Interviewer: The target is a DUF3802 domain-containing protein from Oceanospirillales, possibly a single domain of it: MNNSSIADVIEIICELSKILDDVYWEANSCEEKDRVYNLASILNAEFIELSKVSVQDHHFNYEVISVSQEALKQALTLFQQQVPKQVRRQTTLSRLNATLHQLIVALTT

The starting binder is this nanobody: QVQLQESGGGLVQPGGSLRLSCAASGTIFFLHSWGWYRQAPGKERELVASIDSSGSTNYAESVEGRFTISRDNVKNTLYLQMNSLKPEDTAMYYCRDEKYDSWGQGTQVTVSS

Here is the predicted structure of the unmutated complex.
């Protein structure tokens, strides 16, 4: 049960990106915005690579394409430690925590 | 907040070309759909071209084949290449962040013989 499909991860990345846009919009400082922008950029690069995968292959197990799996895990872990503390709206925070957790779990072997 | 600055407008003869730019800040540019709109005197603002986050484009019939929308996600800039310009293309041109319904101040394009 540790392996997520490519289809699952595409959905998780899409949802997380929408949440990050809201977190960015709500942020009050350049430092806060930069942290969100950096993760959003990493996810965008991965999404672009995933969008090149044939729909027929979306049922296969996900493997990170654009960067090393370790680099993506590290970026997500660092973000999880820092950014939820700056999120002020409870609905945004709940969505962020849930979706961020889903992606981290999808990367755990 | 979103800040949008259009540039590249001017006076040009029929058949000429212009390239409009829209520099964006205060938004995650690459996550949004973007559009160019225009408003001629006495008319309603109309969609000219749009581009989504995947790069898919849509054009008004009156400009298809002559105008090209593009985006540079590194420079956070939206472009409109305008070729084979006609007098009816004369208008104020605006860029728009479609997610937040944010507009720039506009850049004037005037096509006259």
């Amino acid at each position: 049960m540790n392996n997520s499909s490519i289809a699952d991860v595409i959905e998780i990345i899409c949802e997380l990106s929408k949440i990050l846009d809201d977190v960015y919009w709500e942020a009050n400082s350049c430092e806060e915005k930069d942290r969100v922008y950096n993760l959003a950029s990493i996810l965008n690069a991965e999404f672009i690579e995933l969008s090149k995968v044939s729909v027929q292959d979306h049922h296969f197990n996900y493997e990170v394409i654009s960067v090393s799996q370790e680099a993506l895990k590290q970026a997500l872990t660092l973000f999880q430690q820092q950014v939820p503390k700056q999120v002020r709206r409870q609905t945004t925070l709940s969505r962020l925590n849930a979706t961020l957790h889903q992606l981290i779990v999808a990367l755990t072997t | 907040q979103v800040q949008l600055q259009e540039s590249g407008g001017g006076l040009v003869q029929p058949g000429g070309s212009l390239r409009l730019s829209c520099a964006a800040s205060g938004t995650i540019f690459f996550l949004h759909s973007w559009g160019w709109y225009r408003q001629a005197p006495g008319k309603e603002r109309e969609l000219v071209a749009s581009i989504d986050s995947s790069g898919s484009t849509n054009y008004a019939e009156s400009v298809e084949g002559r105008f090209t929308i593009s985006r540079d996600n590194v420079k956070n800039t939206l472009y409109l290449q305008m070729n084979s310009l006609k007098p009816e293309d004369t208008a104020m041109y605006y860029c728009r962040d479609e997610k937040y319904d944010s507009w720039g101040q506009g850049t004037q394009v005037t096509v006259s013989s």

How does it sit on the target?

Designer: All the structures and outcomes here are computed predictions, not measurements. Numbering runs sequentially along each chain, without an antibody scheme. The nanobody meets a helical surface, mostly through its CDR1 loop. There, Ile28 rests on target Tyr24 and Tyr37, Phe30 covers a patch around target Ala40, and Leu31 and His32 meet target Asp21. From CDR3, Lys99 also reaches Asp21, while Tyr100 joins framework Val2 against target Trp25.

Interviewer: What happens with His32→Tyr and Tyr100→Met in the binder?

Designer: His32 hydrogen-bonds to target Asp21, and Tyr100 leans on target Trp25. The double mutant is predicted to bind far worse, so the start remains the running best. No reliable pose emerges, and either mutation could be responsible.

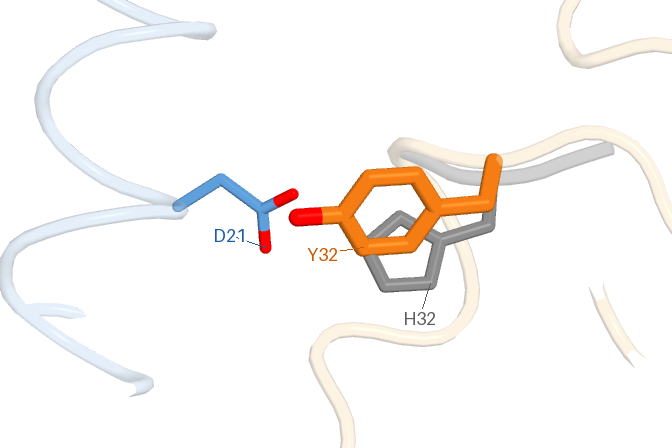
His32→Tyr is overlaid on the earlier pose near target Asp21, with the old side chain gray, the new one orange and target residues blue. The close-ups each come from a single predicted structure, whose polar contacts are dashed; only those that persist from model to model count as bonds in the text.

Interviewer: And Tyr100→Trp alone?

Designer: This enlarges the ring lying against target Trp25. Predicted binding is much worse, and the binder's placement becomes uncertain. The bulkier ring may not fit there.

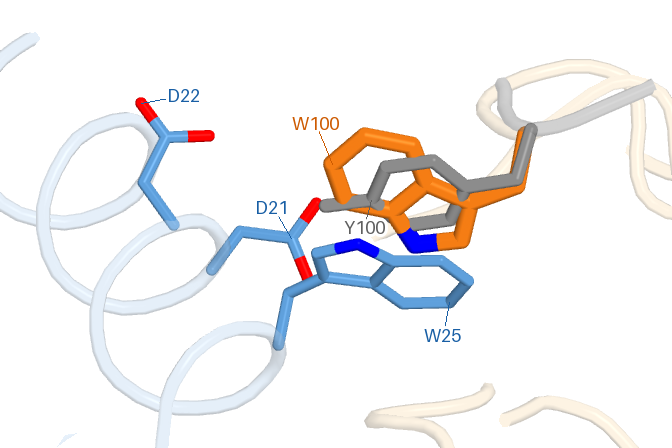
Tyr100→Trp is overlaid on the earlier pose beside target Asp21, Asp22 and Trp25.

Interviewer: How does Phe30→Trp with Ser54→Tyr fare?

Designer: Phe30 touches target Tyr37, Ala40, Ser41 and Asn44, while Ser54, in CDR2, makes no lasting contact. This design is predicted to bind better, and both mutations enter the running best. Trp30 covers the same residues, and Tyr54 still has no steady partner. The larger ring plausibly fills more space over the small alanine and serine, though this step cannot separate the two mutations.

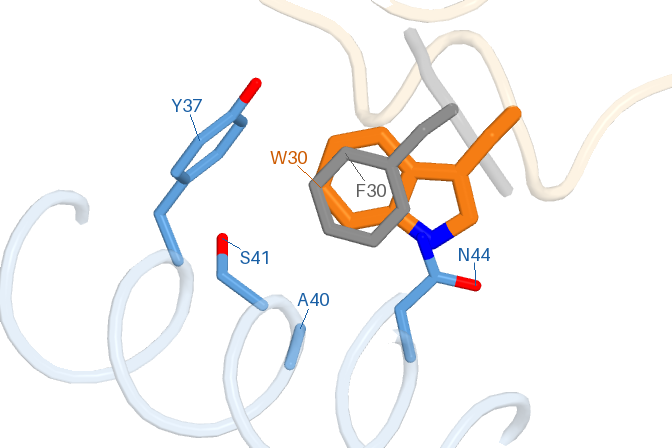
Phe30→Trp is shown with target Tyr37, Ala40, Ser41 and Asn44.

Interviewer: What about Trp30→Met?

Designer: A flexible chain replaces the ring on that same patch. The variant is predicted to bind far worse and has no dependable pose. Methionine is hydrophobic too, but probably cannot stand in for a broad, flat surface.

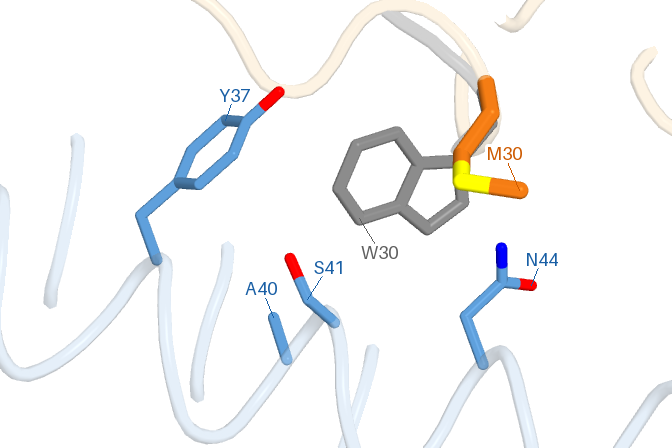
Trp30→Met is overlaid on the earlier pose by target Tyr37, Ala40, Ser41 and Asn44.

Interviewer: The next step pairs Ile28→Val with Lys99→Asp. What follows?

Designer: Ile28 sits against target Tyr24 and Tyr37, and Lys99 forms a salt bridge with target Asp21. Much worse binding is predicted, with no clear placement. Valine may leave a gap, and aspartate may be repelled by Asp21, but their shares of the loss are unknown.

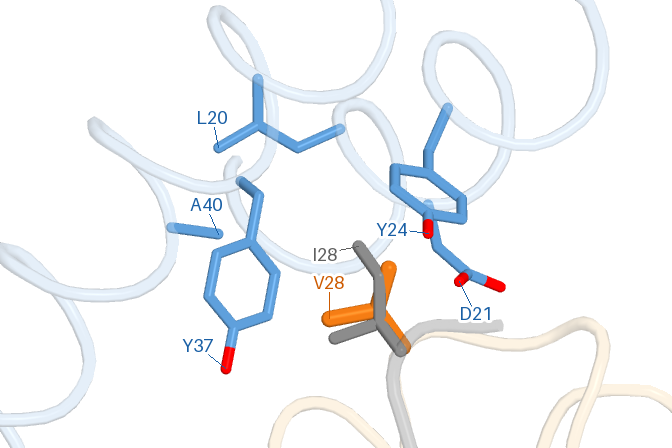
Ile28→Val appears among target Leu20, Asp21, Tyr24, Tyr37 and Ala40.

Interviewer: And Trp30→Leu?

Designer: This puts a branched aliphatic side chain where tryptophan spans the target helix from Tyr37 to Asn44. It is predicted to bind far worse, without a trustworthy pose. Together with the methionine result, that suggests the patch prefers a large aromatic ring.

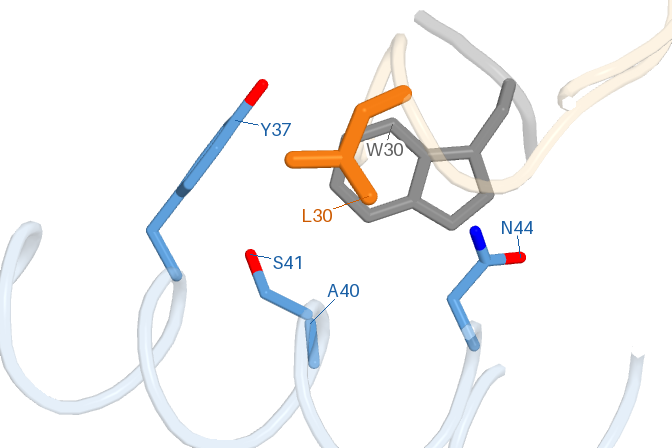
Trp30→Leu is drawn with target Tyr37, Ala40, Ser41 and Asn44.

Interviewer: What does Gly26→Asp do?

Designer: Gly26, in CDR1, only grazes target Tyr24. With aspartate the nanobody is predicted to bind better, and it becomes the running best. Asp26 hydrogen-bonds to Tyr24 and forms a salt bridge with target Lys33, while binder Ile28 gains contact with target Ala40. The carboxylate probably helps by pairing with a nearby donor and positive charge.

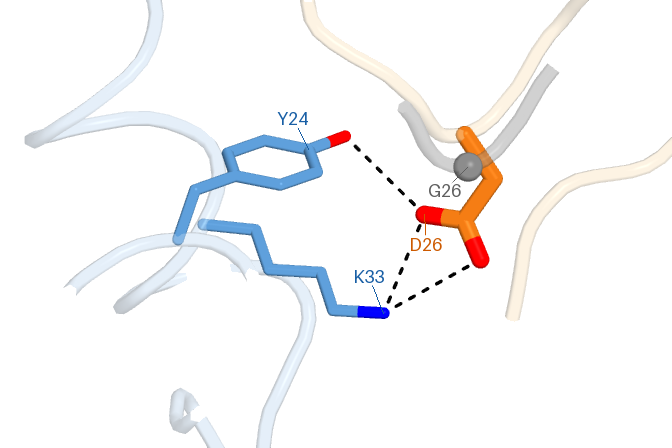
Gly26→Asp is shown beside target Tyr24 and Lys33.

Interviewer: How about Leu31→His?

Designer: In the running best, Leu31 lies against target Ser17 and Asp21. The prediction is for far worse binding, and the pose is unresolved. Although those neighbours are polar, leucine's shape may suit the space better than a rigid, polar ring does.

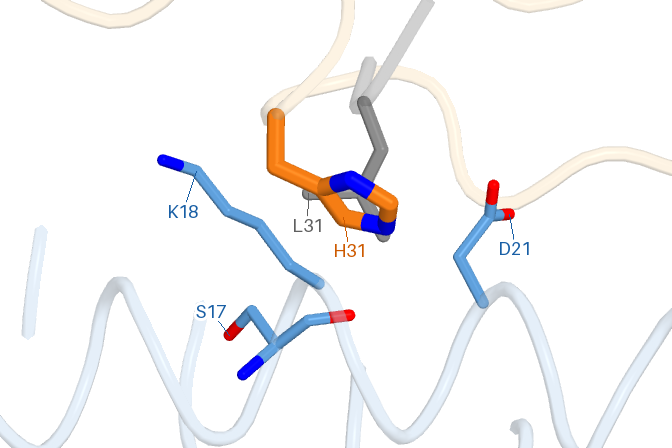
Leu31→His appears with target Ser17, Lys18 and Asp21.

Interviewer: What comes of Ile28→Tyr?

Designer: Ile28 now nestles among target Tyr24, Tyr37 and Ala40. The tyrosine variant is predicted to bind much worse. There is no firm pose to inspect, but a long aromatic side chain could crowd a site already flanked by rings.

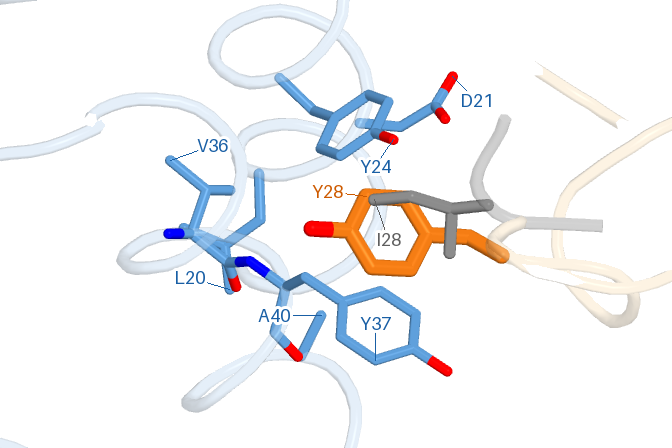
Ile28→Tyr is drawn among target Leu20, Asp21, Tyr24, Val36, Tyr37 and Ala40.

Interviewer: And Tyr100→Arg?

Designer: Tyr100 rests on target Trp25 and hydrogen-bonds to the backbone of target Asp21. Better binding is predicted, so Arg100 joins the running best. It keeps both interactions and adds a salt bridge to Asp21. Elsewhere, binder Val2 regains contact with Trp25, Ile28 leaves target Ala40, and Lys99 loses its close contact with Asp21 and a salt bridge to target Asp22. Arginine likely suits this spot because it can lie along an aromatic ring while bringing positive charge to an acid.

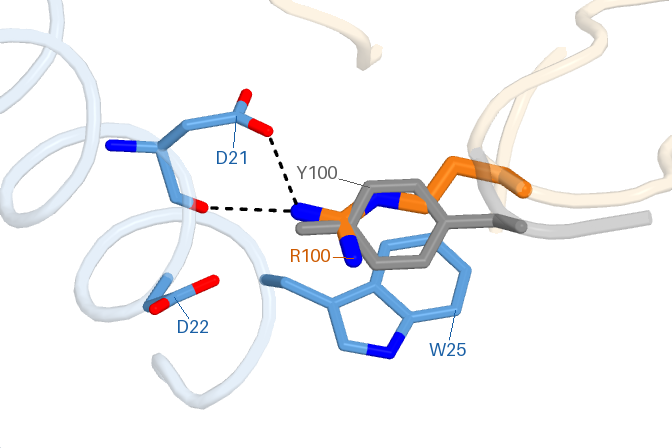
Tyr100→Arg is shown with target Asp21, Asp22 and Trp25.

Interviewer: What is the effect of Asp26→Ser?

Designer: Asp26 holds the hydrogen bond to target Tyr24 and the salt bridge to target Lys33. With serine, the design is predicted to bind far worse. Ser26 merely brushes Tyr24, so a short, neutral side chain seems unable to replace those interactions.

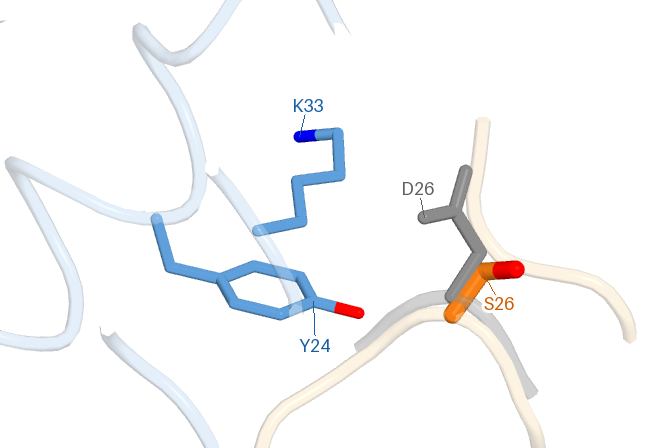
Asp26→Ser appears beside target Tyr24 and Lys33.

Interviewer: What about Lys99→Arg?

Designer: By now Lys99 hardly reaches target Asp21. Predicted binding is about the same, and the running best keeps lysine. Arg99 forms salt bridges with target Asp21 and Asp22, and binder Arg100 gains one with Asp22. The added contacts don't explain the level outcome, though the cost of stripping water from charged groups might offset them.

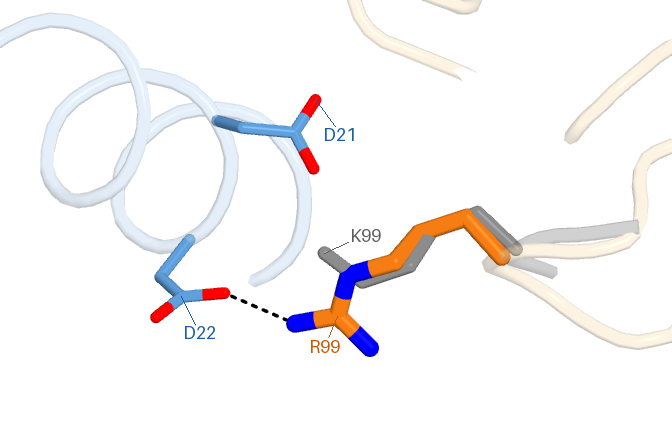
Lys99→Arg is drawn with target Asp21 and Asp22.

Interviewer: And if Asp26→Gly accompanies Lys99→Arg?

Designer: That removes the partner of target Tyr24 and Lys33 and replaces the lysine skimming target Asp21. Predicted binding is essentially unchanged, so the running best stands. Gly26 only grazes target Tyr24 and Trp25, while Arg99 again bridges to Asp21 and Asp22. Perhaps arginine compensates in this setting, or glycine permits a loop shape that serine does not. The contacts don't settle it.

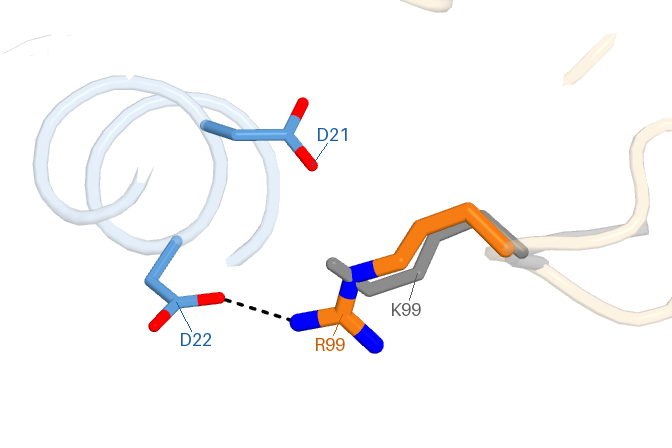
The Lys99→Arg mutation of this pair is shown by target Asp21 and Asp22.

Interviewer: How does Ile28→Phe with Lys99→Gln turn out?

Designer: Ile28 contacts target Tyr24 and Tyr37, and Lys99 is at the fringe of target Asp21. This pair is predicted to bind far worse. Phe28 keeps both tyrosines and adds target Leu20, Asp21 and Ala40, Gln99 stays marginal, and Arg100 gains a salt bridge to target Asp22. However, binder Val2 loses target Trp25, Trp30 loses target Ser41, and framework Asn76 loses a hydrogen bond to Tyr37. The ring may push its neighbours out of place, though the charge lost at 99 could also matter.

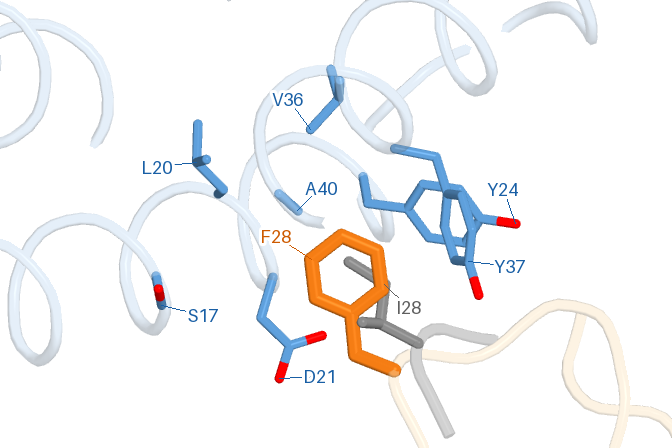
Ile28→Phe appears with target residues including Leu20, Asp21, Tyr24, Tyr37 and Ala40.

Interviewer: What about Leu31→Lys together with Arg100→Leu?

Designer: Leu31 touches target Ser17 and Asp21, while Arg100 engages Asp21 and target Trp25. Binding is predicted to be much worse, with no settled pose. Leucine cannot form arginine's salt bridge, and lysine may fit poorly at 31, but neither effect is isolated.

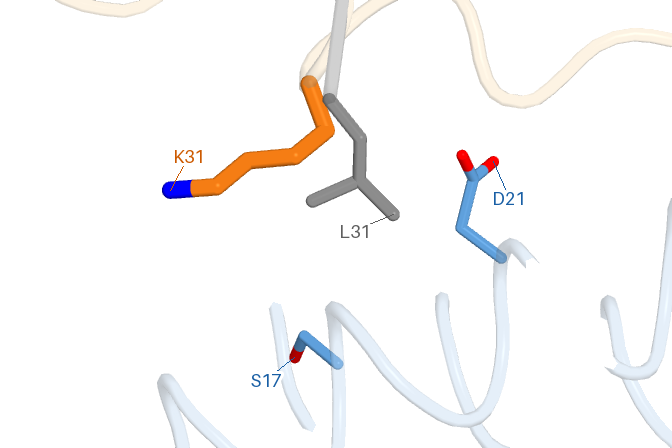
Leu31→Lys is overlaid on the earlier pose near target Ser17 and Asp21.

Interviewer: And Asp26→Ser with Arg100→Gly?

Designer: Asp26 links to target Tyr24 and Lys33, and Arg100 to target Asp21 and Trp25. The variant is predicted to bind far worse and cannot be placed reliably. Serine at 26 already causes a large predicted loss alone, so the cost of removing arginine is plausible but not shown separately.

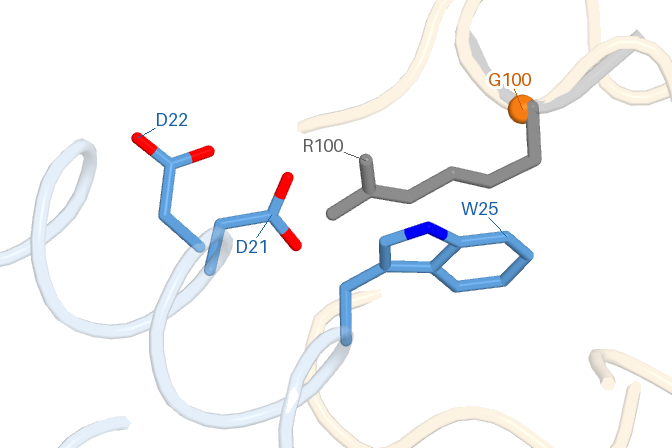
Arg100→Gly is overlaid on the earlier pose beside target Asp21, Asp22 and Trp25.

Interviewer: Which design is best overall?

Designer: The one carrying Gly26→Asp, Phe30→Trp, Ser54→Tyr and Tyr100→Arg. It is predicted to bind far better than the start, with a confidently modelled interface. Its sequence is: QVQLQESGGGLVQPGGSLRLSCAASDTIFWLHSWGWYRQAPGKERELVASIDSYGSTNYAESVEGRFTISRDNVKNTLYLQMNSLKPEDTAMYYCRDEKRDSWGQGTQVTVSS

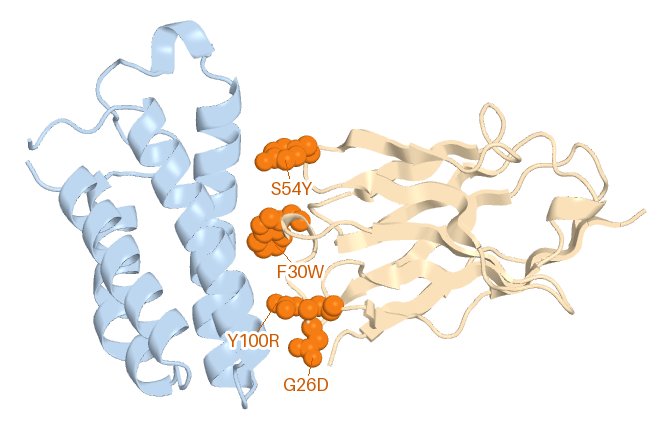
The whole final complex shows the target in pale blue and the binder in pale orange, with side chains that differ from the start as orange spheres.

Interviewer: So what does this target want from a binder?

Designer: The predictions favor a closely fitted hydrophobic CDR1 supported by complementary charges. Binder position 30 wants a large aromatic over target Tyr37, Ala40, Ser41 and Asn44, with tryptophan in the best design. Isoleucine suits position 28, against target Tyr24 and Tyr37, and leucine suits 31, against target Ser17 and Asp21. Arginine at 100 serves both Asp21 and target Trp25. Aspartate at 26 pairs with target Tyr24 and Lys33, although glycine does about as well when Arg99 is present. Binder Val2, His32 and Asn76 also make contacts, but their individual worth is unknown, as is that of Tyr54.

The predictions argue against methionine or leucine at 30, tyrosine at 28, histidine at 31, serine at 26 and tryptophan at 100. Valine or phenylalanine at 28 and an acid at 99 are suspect, though seen only alongside other mutations. Extra contacts alone do not ensure better predicted binding, so favor side chains that match the local shape and charge while leaving their neighbours' fit largely intact.